Mutations at the interface of a minibinder with the U-box domain of pre-mRNA-processing factor 19

The surface covered by this 75-residue minibinder consisted mainly of short strands and neighboring loops on the U-box domain of Dictyostelium discoideum pre-mRNA-processing factor 19. Every structure and effect reported here came from computation, not measurement.

Target sequence: MICAISGSTTEEPVISTKTGNVYEKRLIEKYIDTNGKEPTTGEPLGLSDLITVKIGKTVKPRPTTATSIP

Starting binder: MSNNKKRKKVAILKRFIRNQVRELKAESGSGGSLSPEDAEIVLEIASSIAEEAAKQLGPDAAEEILAEAERAIMQ

Modelled complex:
């Protein structure tokens, strides 16, 4: 899944029930805390409007080098 | 939360699931059905969404989400 804020693959995807956009959990939670708005529309958005998706198809932890590459 | 707002949220989640299935079908080249692996992924995603939806929107919402996932897999 691709985060609508960063354009990157999400590690903890959440879905906005206002738009259906996927966001990285930490990014959208911070954005809501600061702005209280849907990043794409500006519509009021709260944490209660998010659906967290737990994906279990990759259950083993990734090596730390996978995300630390500059 | 009003029934109208709940209905809109459920509709958005159902559309999200349909879009994910459509993308997986296009990637796999199966044309009309998912591979068993992709179907399992869709059901796992849908089950996670349904679990949260049951908490926020009620058990009827969770049922609708799971039914939509099954329907999308079978198409």
């Amino acid at each position: 899944m691709i985060c609508a804020i960063s354009g990157s693959t999400t590690e903890e995807p959440v879905i906005s029930t206002k738009t259906g956009n996927v966001y990285e959990k930490r990014l959208i939670e911070k954005y809501i805390d600061t702005n209280g708005k849907e990043p794409t529309t500006g519509e009021p958005l709260g944490l209660s409007d998010l659906i967290t998706v737990k994906i279990g198809k990759t259950v083993k932890p990734r090596p730390t080098t996978a995300t630390s590459i500059p | 939360m009003s029934n109208n707002k709940k209905r809109k949220k459920v509709a958005i989640l159902k559309r999200f699931i349909r879009n994910q299935v459509r993308e997986l079908k296009a990637e796999s080249g199966s044309g009309g059905s998912l591979s068993p692996e992709d179907a399992e992924i869709v059901l796992e995603i849908a089950s996670s969404i349904a679990e949260e939806a049951a908490k926020q929107l009620g058990p009827d919402a969770a049922e609708e989400i799971l039914a939509e996932a099954e329907r999308a897999i079978m198409q």

Residues belong to the binder unless assigned to the target. Initially, helix 1 laid Lys9, Ile12, Leu13 and Phe16 across the region around target Ile15 and Thr17. Helix 2 followed the target from Leu50 to Gly56, using Glu44, Ile45, Ser48, Ile49, Glu52 and Gln56. Each design was made from, and compared with, the current lead, at first the starting binder.

The predicted grip of design 1 (Lys9His, Phe16Asn, Ser48Glu) on the target loosened greatly. No reliable bound arrangement emerged. Previously, Lys9 had paired with target Asp49, Phe16 had covered target Met1, Ile15 and Val22, and Ser48 had hydrogen-bonded to the backbone of target Lys54. Losing a salt bridge, uncovering a nonpolar patch or crowding that backbone could each have contributed.

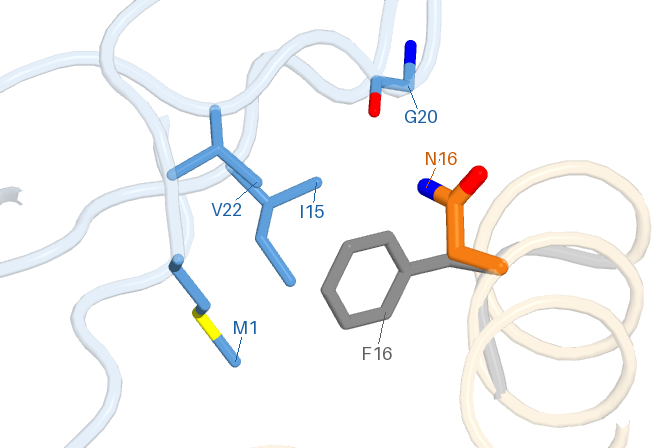
Phe16Asn laid onto the earlier pose, with the old side chain gray, the new one orange, and target Met1, Ile15, Gly20 and Val22 blue. The close-ups each come from a single predicted structure, whose polar contacts are dashed; the discussion ignores those that don't recur across predictions.

Design 2 (Ile45Met, Ser47Ala, Glu52Asp) was expected to bind about as tightly as the current lead. Met45 gave up isoleucine's packing against target Met1 and Ile55, while Asp52 gained hydrogen bonds to target Thr52, perhaps in compensation. Position 47 made no lasting contact in either form. The mutations were not kept.

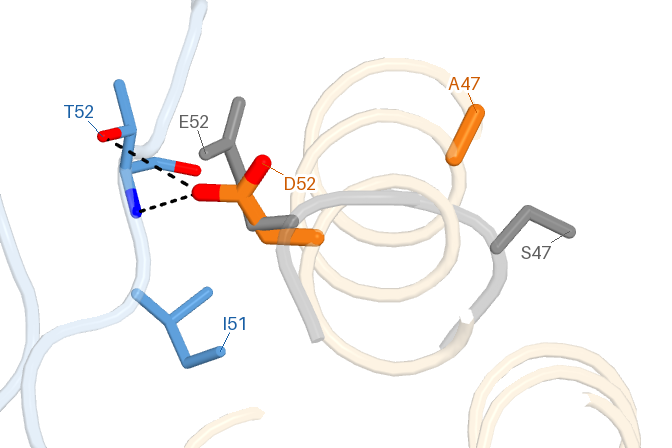
Glu52Asp and Ser47Ala, with target Ile51 and Thr52.

With Leu13Ser and Glu52Asn, binding of design 3 was predicted to be compromised. Leu13 had rested against target Ile15, Thr17 and Ile51, and the small, polar serine held none of them. Because Asn52 still met target Ile51, the missing leucine seemed the likelier cause. Both mutations were dropped.

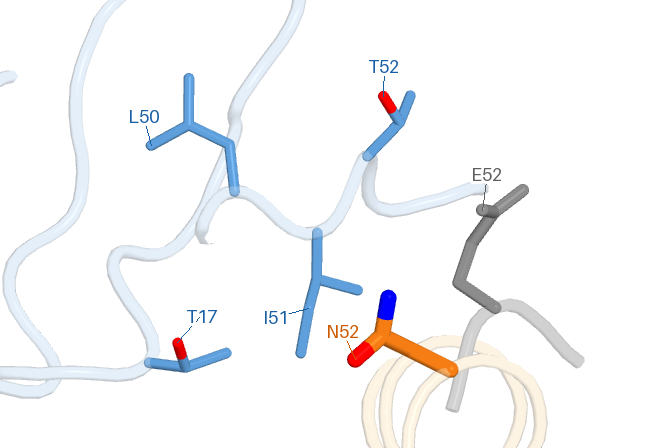
Glu52Asn, with target Thr17, Leu50, Ile51 and Thr52.

Lys9Arg, Ile45Met and Gln56Lys (design 4) were together neutral for modelled binding. Arg9 kept the salt bridge to target Asp49 and hydrogen-bonded to target Thr17, but approached the like charge of target Lys18. Met45 shifted onto target Val53, and Lys56 added contact with target Ser48. Gains and costs may have cancelled, and the current lead stood.

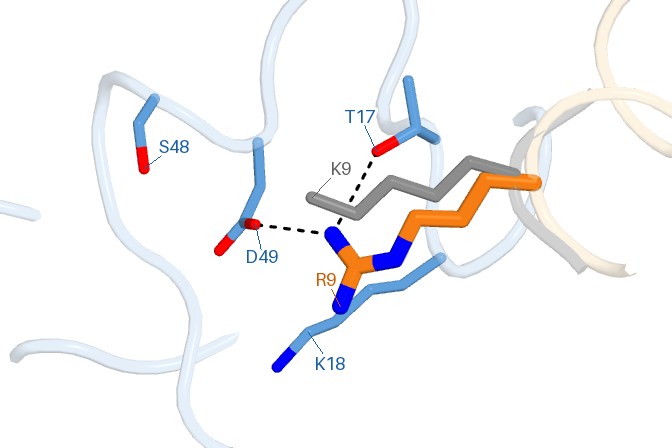
Lys9Arg, with target Thr17, Lys18 and Asp49.

In design 5, carrying Lys5Glu and Ile41Tyr, the computed grip tightened. Ile41 had made no stable contact, whereas the larger tyrosine reached target Ile55, plausibly burying more nonpolar surface. Position 5 stayed off the interface, although an effect of its reversed charge could not be excluded. This became the current lead.

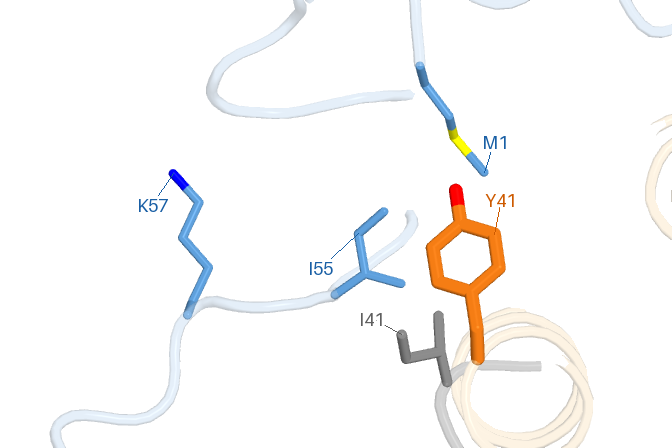
Ile41Tyr, with target Met1, Ile55 and Lys57.

Design 6 (Leu13Val, Ile49Lys, Glu52Ser) was predicted to bind far less tightly than the current lead and was discarded. It could not be placed reliably on the target. All three original residues had touched target Ile51, and Ile49 also met target Ile15. Shortening two side chains while putting a charge into this hydrophobic patch probably disrupted it.

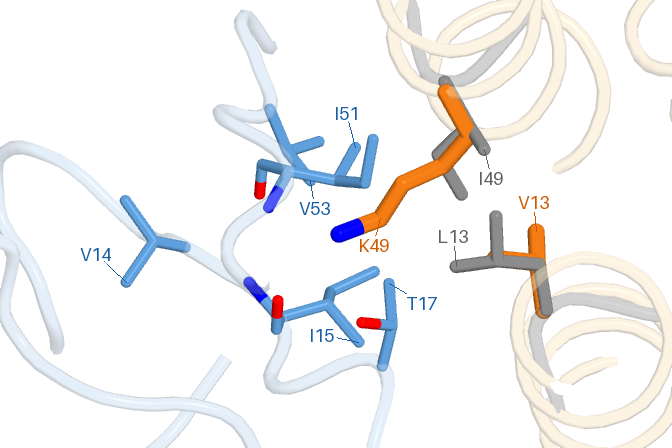
Ile49Lys and Leu13Val laid onto the earlier pose, with target Ile15, Thr17, Ile51 and Val53.

When Lys8Arg, Ile12Thr and Arg15Gly were made in design 7, predicted binding improved. Unlike the lysine, Arg8 lay against target Lys18, hydrogen-bonded to its backbone and formed a salt bridge with target Glu43, as suits a guanidinium group with several donors. Thr12 added a hydrogen bond to the backbone of target Thr17, while Gly15 lost only a glancing contact with target Thr19. All three were carried forward, their separate contributions unresolved.

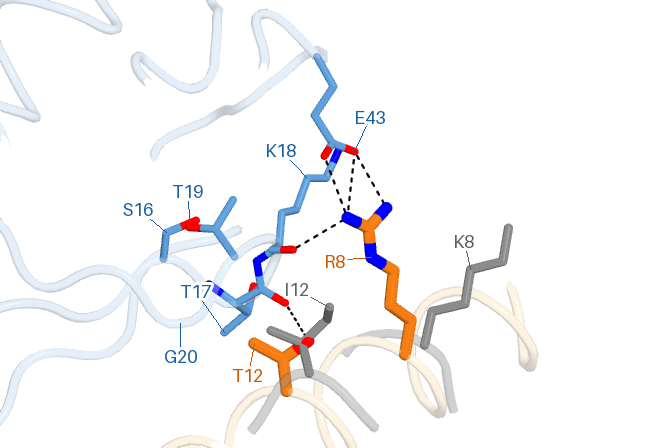
Ile12Thr and Lys8Arg, with target Thr17, Lys18, Thr19 and Glu43.

Glu44Ser with Ile49Leu (design 8) was unfavorable for computed binding and was not kept. The short Ser44 lost glutamate's hydrogen bonds to target Gly56 and Thr58. Leu49 retained target Ile15 and Ile51 and added target Val53. On the other helix, Arg8 lost its contacts, suggesting a shift in how the binder sat.

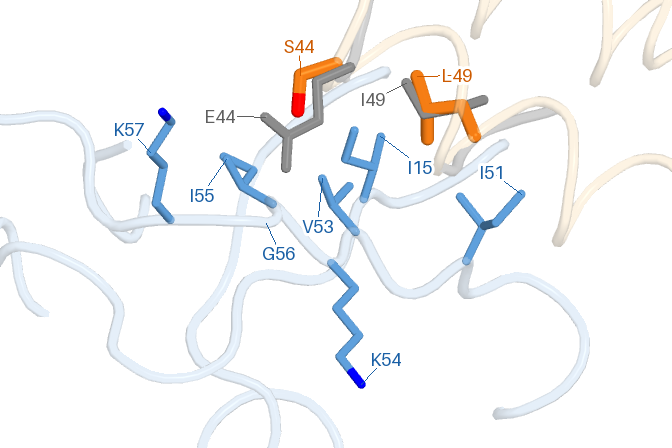
Glu44Ser and Ile49Leu, with target Ile15, Ile51, Val53, Ile55 and Gly56.

The modelled grip of design 9 (Lys9Asn, Tyr41Trp, Ile45Phe) loosened sharply. Neutral Asn9 hydrogen-bonded to target Thr17 but forfeited the salt bridge with target Asp49. Tyr41 had spanned target Ile55, Thr58, Lys60 and Pro61, of which tryptophan kept only Ile55 and Lys60, and Phe45 merely grazed the surface. The bulkier rings may have fitted poorly. The current lead stood.

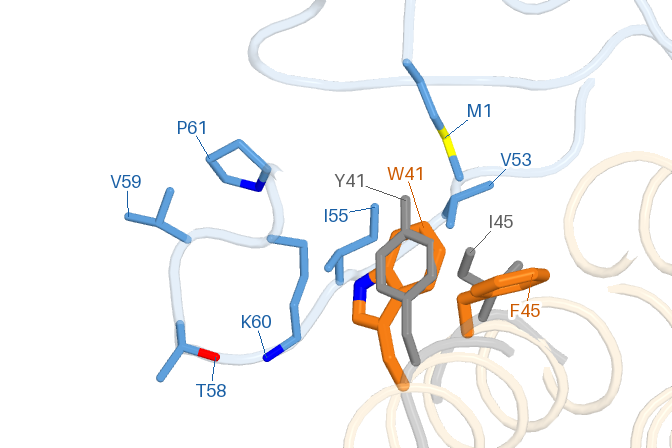
Tyr41Trp and Ile45Phe, with target Met1, Ile55, Thr58, Lys60 and Pro61.

Design 10 (Asn19Arg, Glu44Gln) was expected to bind more tightly than the current lead, which it replaced. The long Arg19 donated a hydrogen bond to the backbone of target Gly20, where asparagine had made no steady contact. Gln44 gave up the hydrogen bonds to target Gly56 and Thr58, so the contacts pointed toward Arg19, although neither mutation was tested alone.

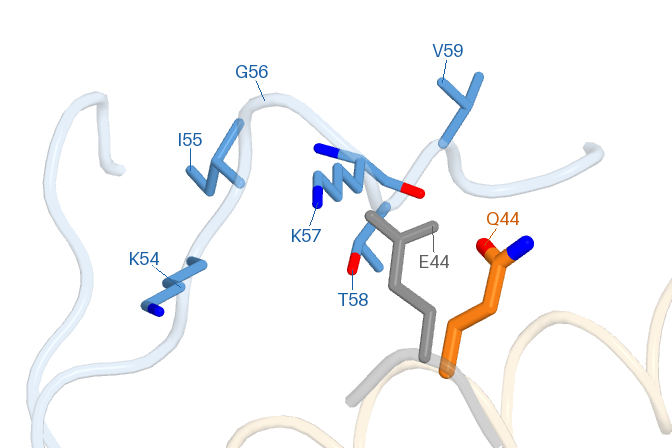
Glu44Gln, with target Ile55, Gly56, Lys57 and Thr58.

With Gln44Glu and Gln56Lys, binding of design 11 was predicted to be severely compromised. Glu44 regained a hydrogen bond to the backbone of target Thr58, and Lys56 preserved the one to target Leu50. Arg8 stopped packing against target Lys18, but the contacts otherwise left so large a decline unexplained. Neither mutation was kept.

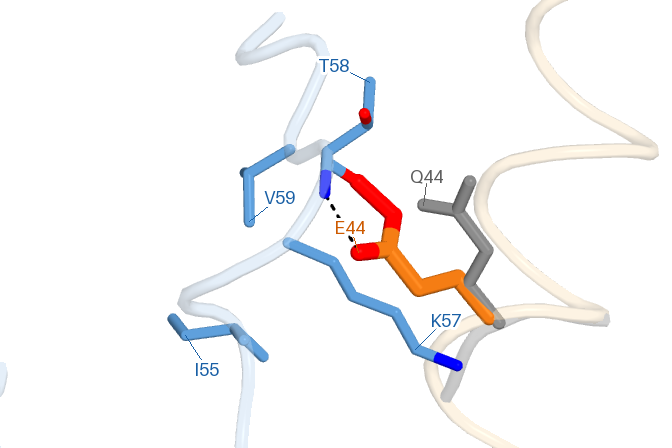
Gln44Glu, with target Ile55, Lys57, Thr58 and Val59.

Leu13Val with Phe16Leu (design 12) was strongly unfavorable for predicted binding and was discarded. Val13 only brushed target Thr17 and Ile51, and Leu16 held target Ile15 but lost target Met1 and Val22. The smaller side chains probably underfilled the patch despite being hydrophobic. Arg8 also released target Lys18, and a new salt bridge from Glu52 to target Lys54 did not compensate.

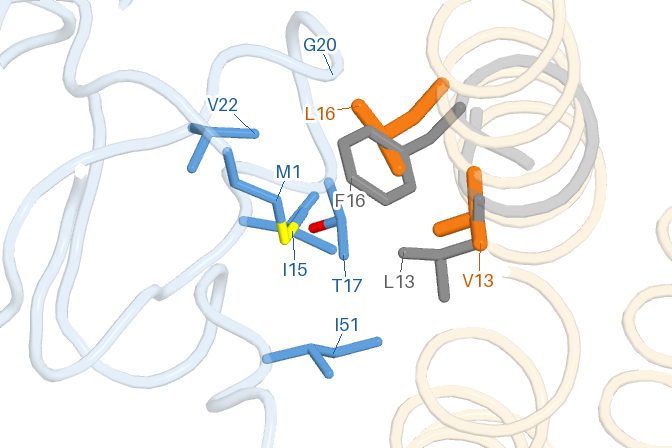
Phe16Leu and Leu13Val, with target Met1, Ile15, Thr17, Val22 and Ile51.

In design 13, carrying Arg8Met and Asp38Phe, the computed grip loosened greatly. Met8 lost arginine's hold on target Lys18 and Glu43. Phe38 lay against target Pro61 and Arg62, replacing a salt bridge to the latter. Nonpolar side chains appeared to be poor substitutes for one or both charged residues, and the current lead remained.

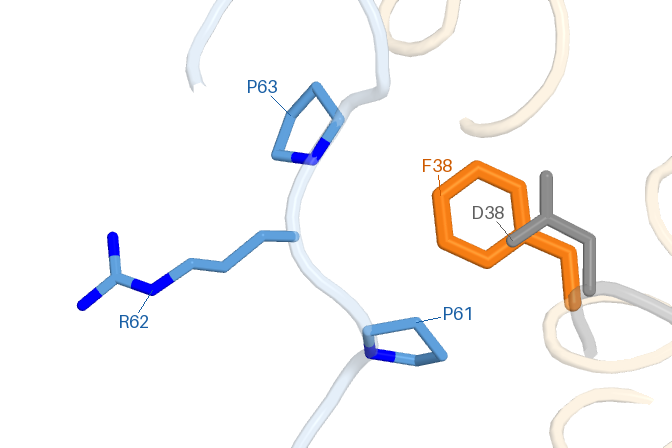
Asp38Phe, with target Pro61, Arg62 and Pro63.

Design 14 (Leu13Phe, Arg19Met) was expected to bind much less tightly than the current lead and was dropped. Phe13 kept target Thr17 and Ile51 but lost target Ile15, and Met19 lacked a side-chain donor for target Gly20. Arg8 and Gln56 also lost contacts, possibly because the larger ring displaced the helices.

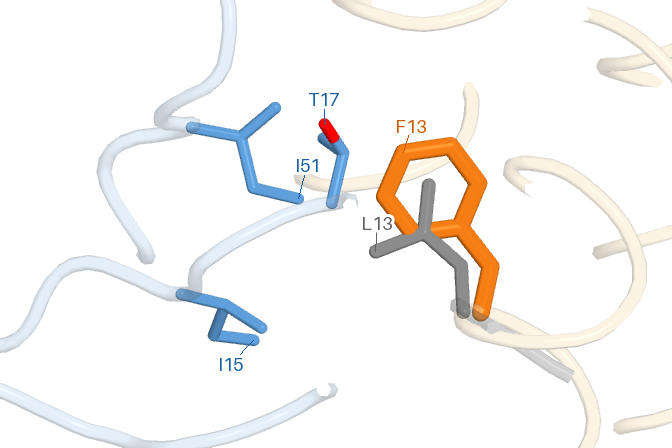
Leu13Phe, with target Ile15, Thr17 and Ile51.

When Thr12Ile, Gln44Glu and Gln56Lys were made in design 15, modelled binding was compromised, and the current lead stood. Lacking a hydroxyl, Ile12 traded the hydrogen bond to target Thr17 for contact with target Lys18, against which Arg8 no longer packed. The decline was milder than in design 11, which differed only in retaining Thr12, so that hydrogen bond did not appear essential.

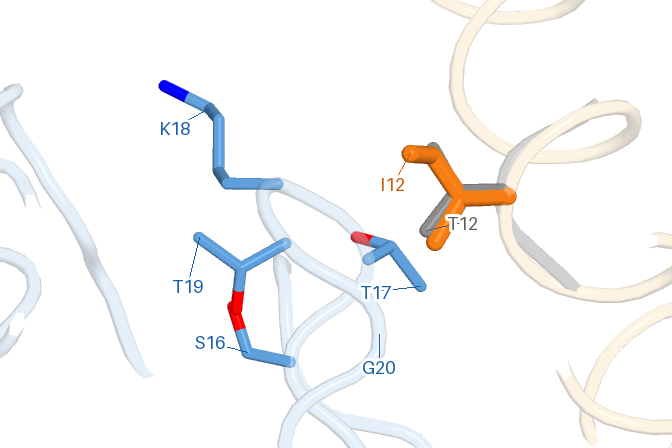
Thr12Ile, with target Thr17, Lys18 and Thr19.

Lys9Arg with Gln44Glu (design 16) was highly unfavorable for computed binding and was not retained. Arg9 again paired with target Asp49 close to the positive target Lys18, while Glu44 rested on target Ile55. Arg8, Thr12 and Glu27 lost interactions with target Lys18, Thr17 and Lys60, respectively. Since design 4 had tolerated Arg9, any cost from it probably depended on its surroundings, which now included Arg8.

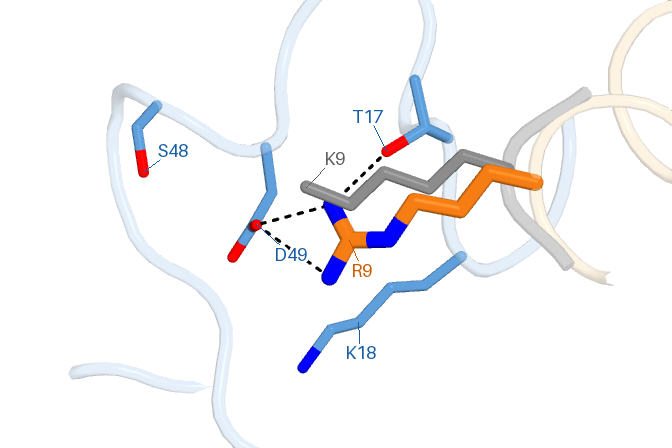
Lys9Arg, with target Thr17, Lys18, Ser48 and Asp49.

The predicted grip of design 17 (Thr12Ile, Ile45Met, Gln56Lys) loosened markedly. Ile12 lost the hydrogen bond to target Thr17 and the contact with target Thr19, whereas Met45 added target Ile55 and Lys56 still bonded to target Leu50. Each mutation had appeared in designs that fared less badly, so losses elsewhere may have mattered: Arg8 no longer lay against target Lys18, and Glu27 parted from target Lys60. The design was discarded.

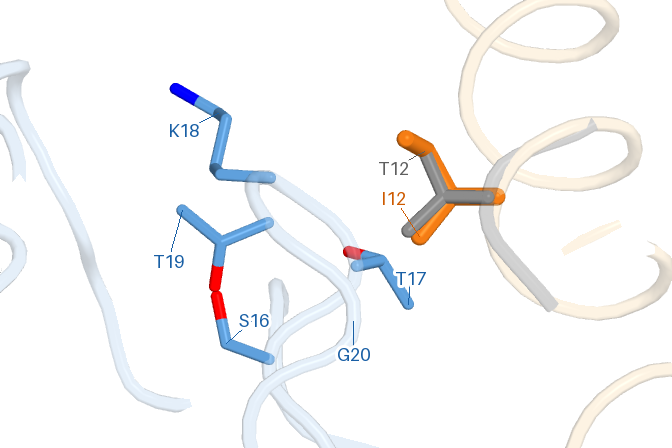
Thr12Ile, with target Ser16 through Gly20.

Design 18 (Arg19Thr, Glu51Asp) was predicted to bind less tightly than the current lead and was not kept. Thr19, presumably too short, lost the hydrogen bond to target Gly20. Position 51 made no persistent contact before or after, which made the missing arginine the more plausible cause.

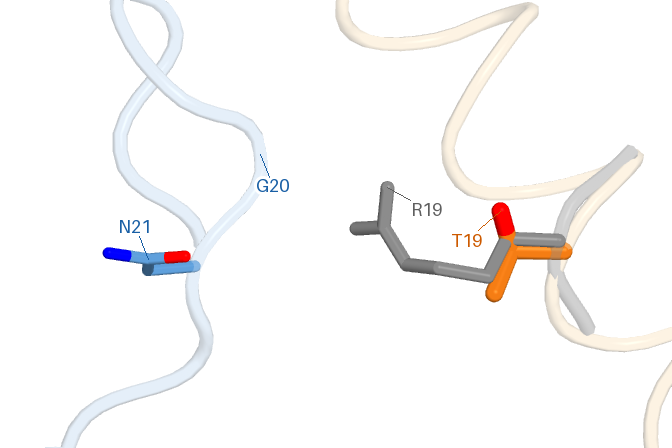
Arg19Thr, with target Gly20 and Asn21.

With Tyr41Ile and Gln44Glu, binding of design 19 was expected to be severely compromised. Tyr41 had lain along the target loop from Thr58 to Pro61, which isoleucine failed to engage, and Glu44 made only faint contacts. Loss of the ring was a reasonable explanation, although every design containing Gln44Glu had declined. Both mutations were dropped.

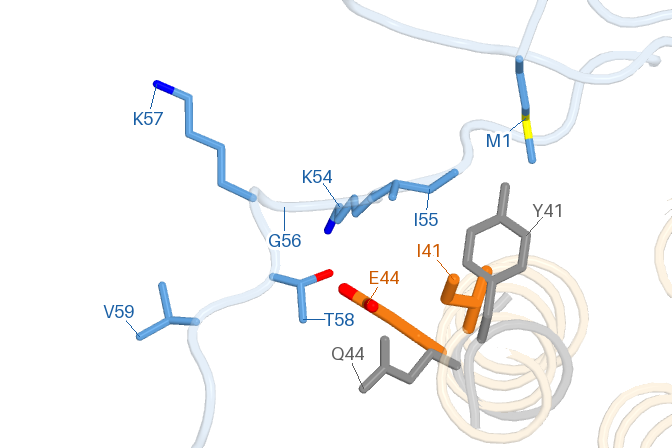
Tyr41Ile and Gln44Glu, with target Met1 and Lys54 through Val59.

Design 10 was the best overall, with a confidently modelled interface and predicted binding far better than at the start. It carried Lys5Glu, Lys8Arg, Ile12Thr, Arg15Gly, Asn19Arg, Ile41Tyr and Glu44Gln.

Final binder: MSNNEKRRKVATLKGFIRRQVRELKAESGSGGSLSPEDAEYVLQIASSIAEEAAKQLGPDAAEEILAEAERAIMQ

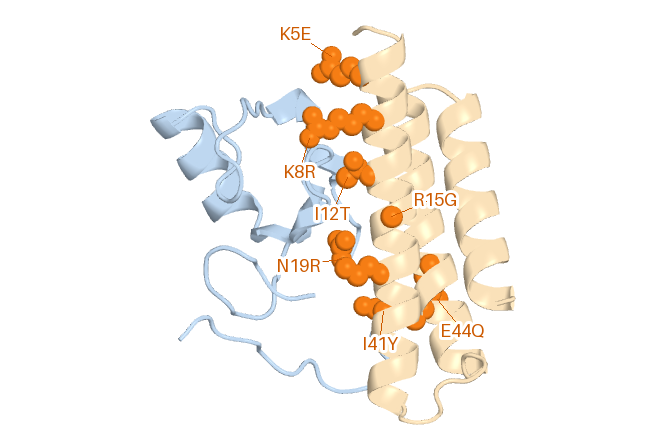
The final complex, with the target pale blue, the binder pale orange, and side chains that differ from the start as orange spheres.

The predictions favored a closely fitted hydrophobic center, with Leu13 and Ile49 on target Ile15 and Ile51, and aromatic Phe16 over target Met1, Ile15 and Val22. Tyrosine at 41 extended the interface along the target loop from Thr58 to Pro61. Around these, the favored design matched charges, pairing Arg8 with target Glu43, Lys9 with target Asp49, Glu27 with target Lys60 and Arg62, and Asp38 with target Arg62. It also hydrogen-bonded to the target backbone through the long Arg8, Arg19 and Gln56 and the small Thr12 and Ser48.

Because mutations came in groups, preferences at single positions remained inferences. The predictions argued against smaller, polar or charged side chains in the hydrophobic center, bulkier rings at 13, 41 and 45, removal of arginine at 8 or 19, and a return to glutamate at 44 once Arg19 was present. They also disfavored combinations that lifted Arg8 off target Lys18, even when the mutated residues kept their own contacts.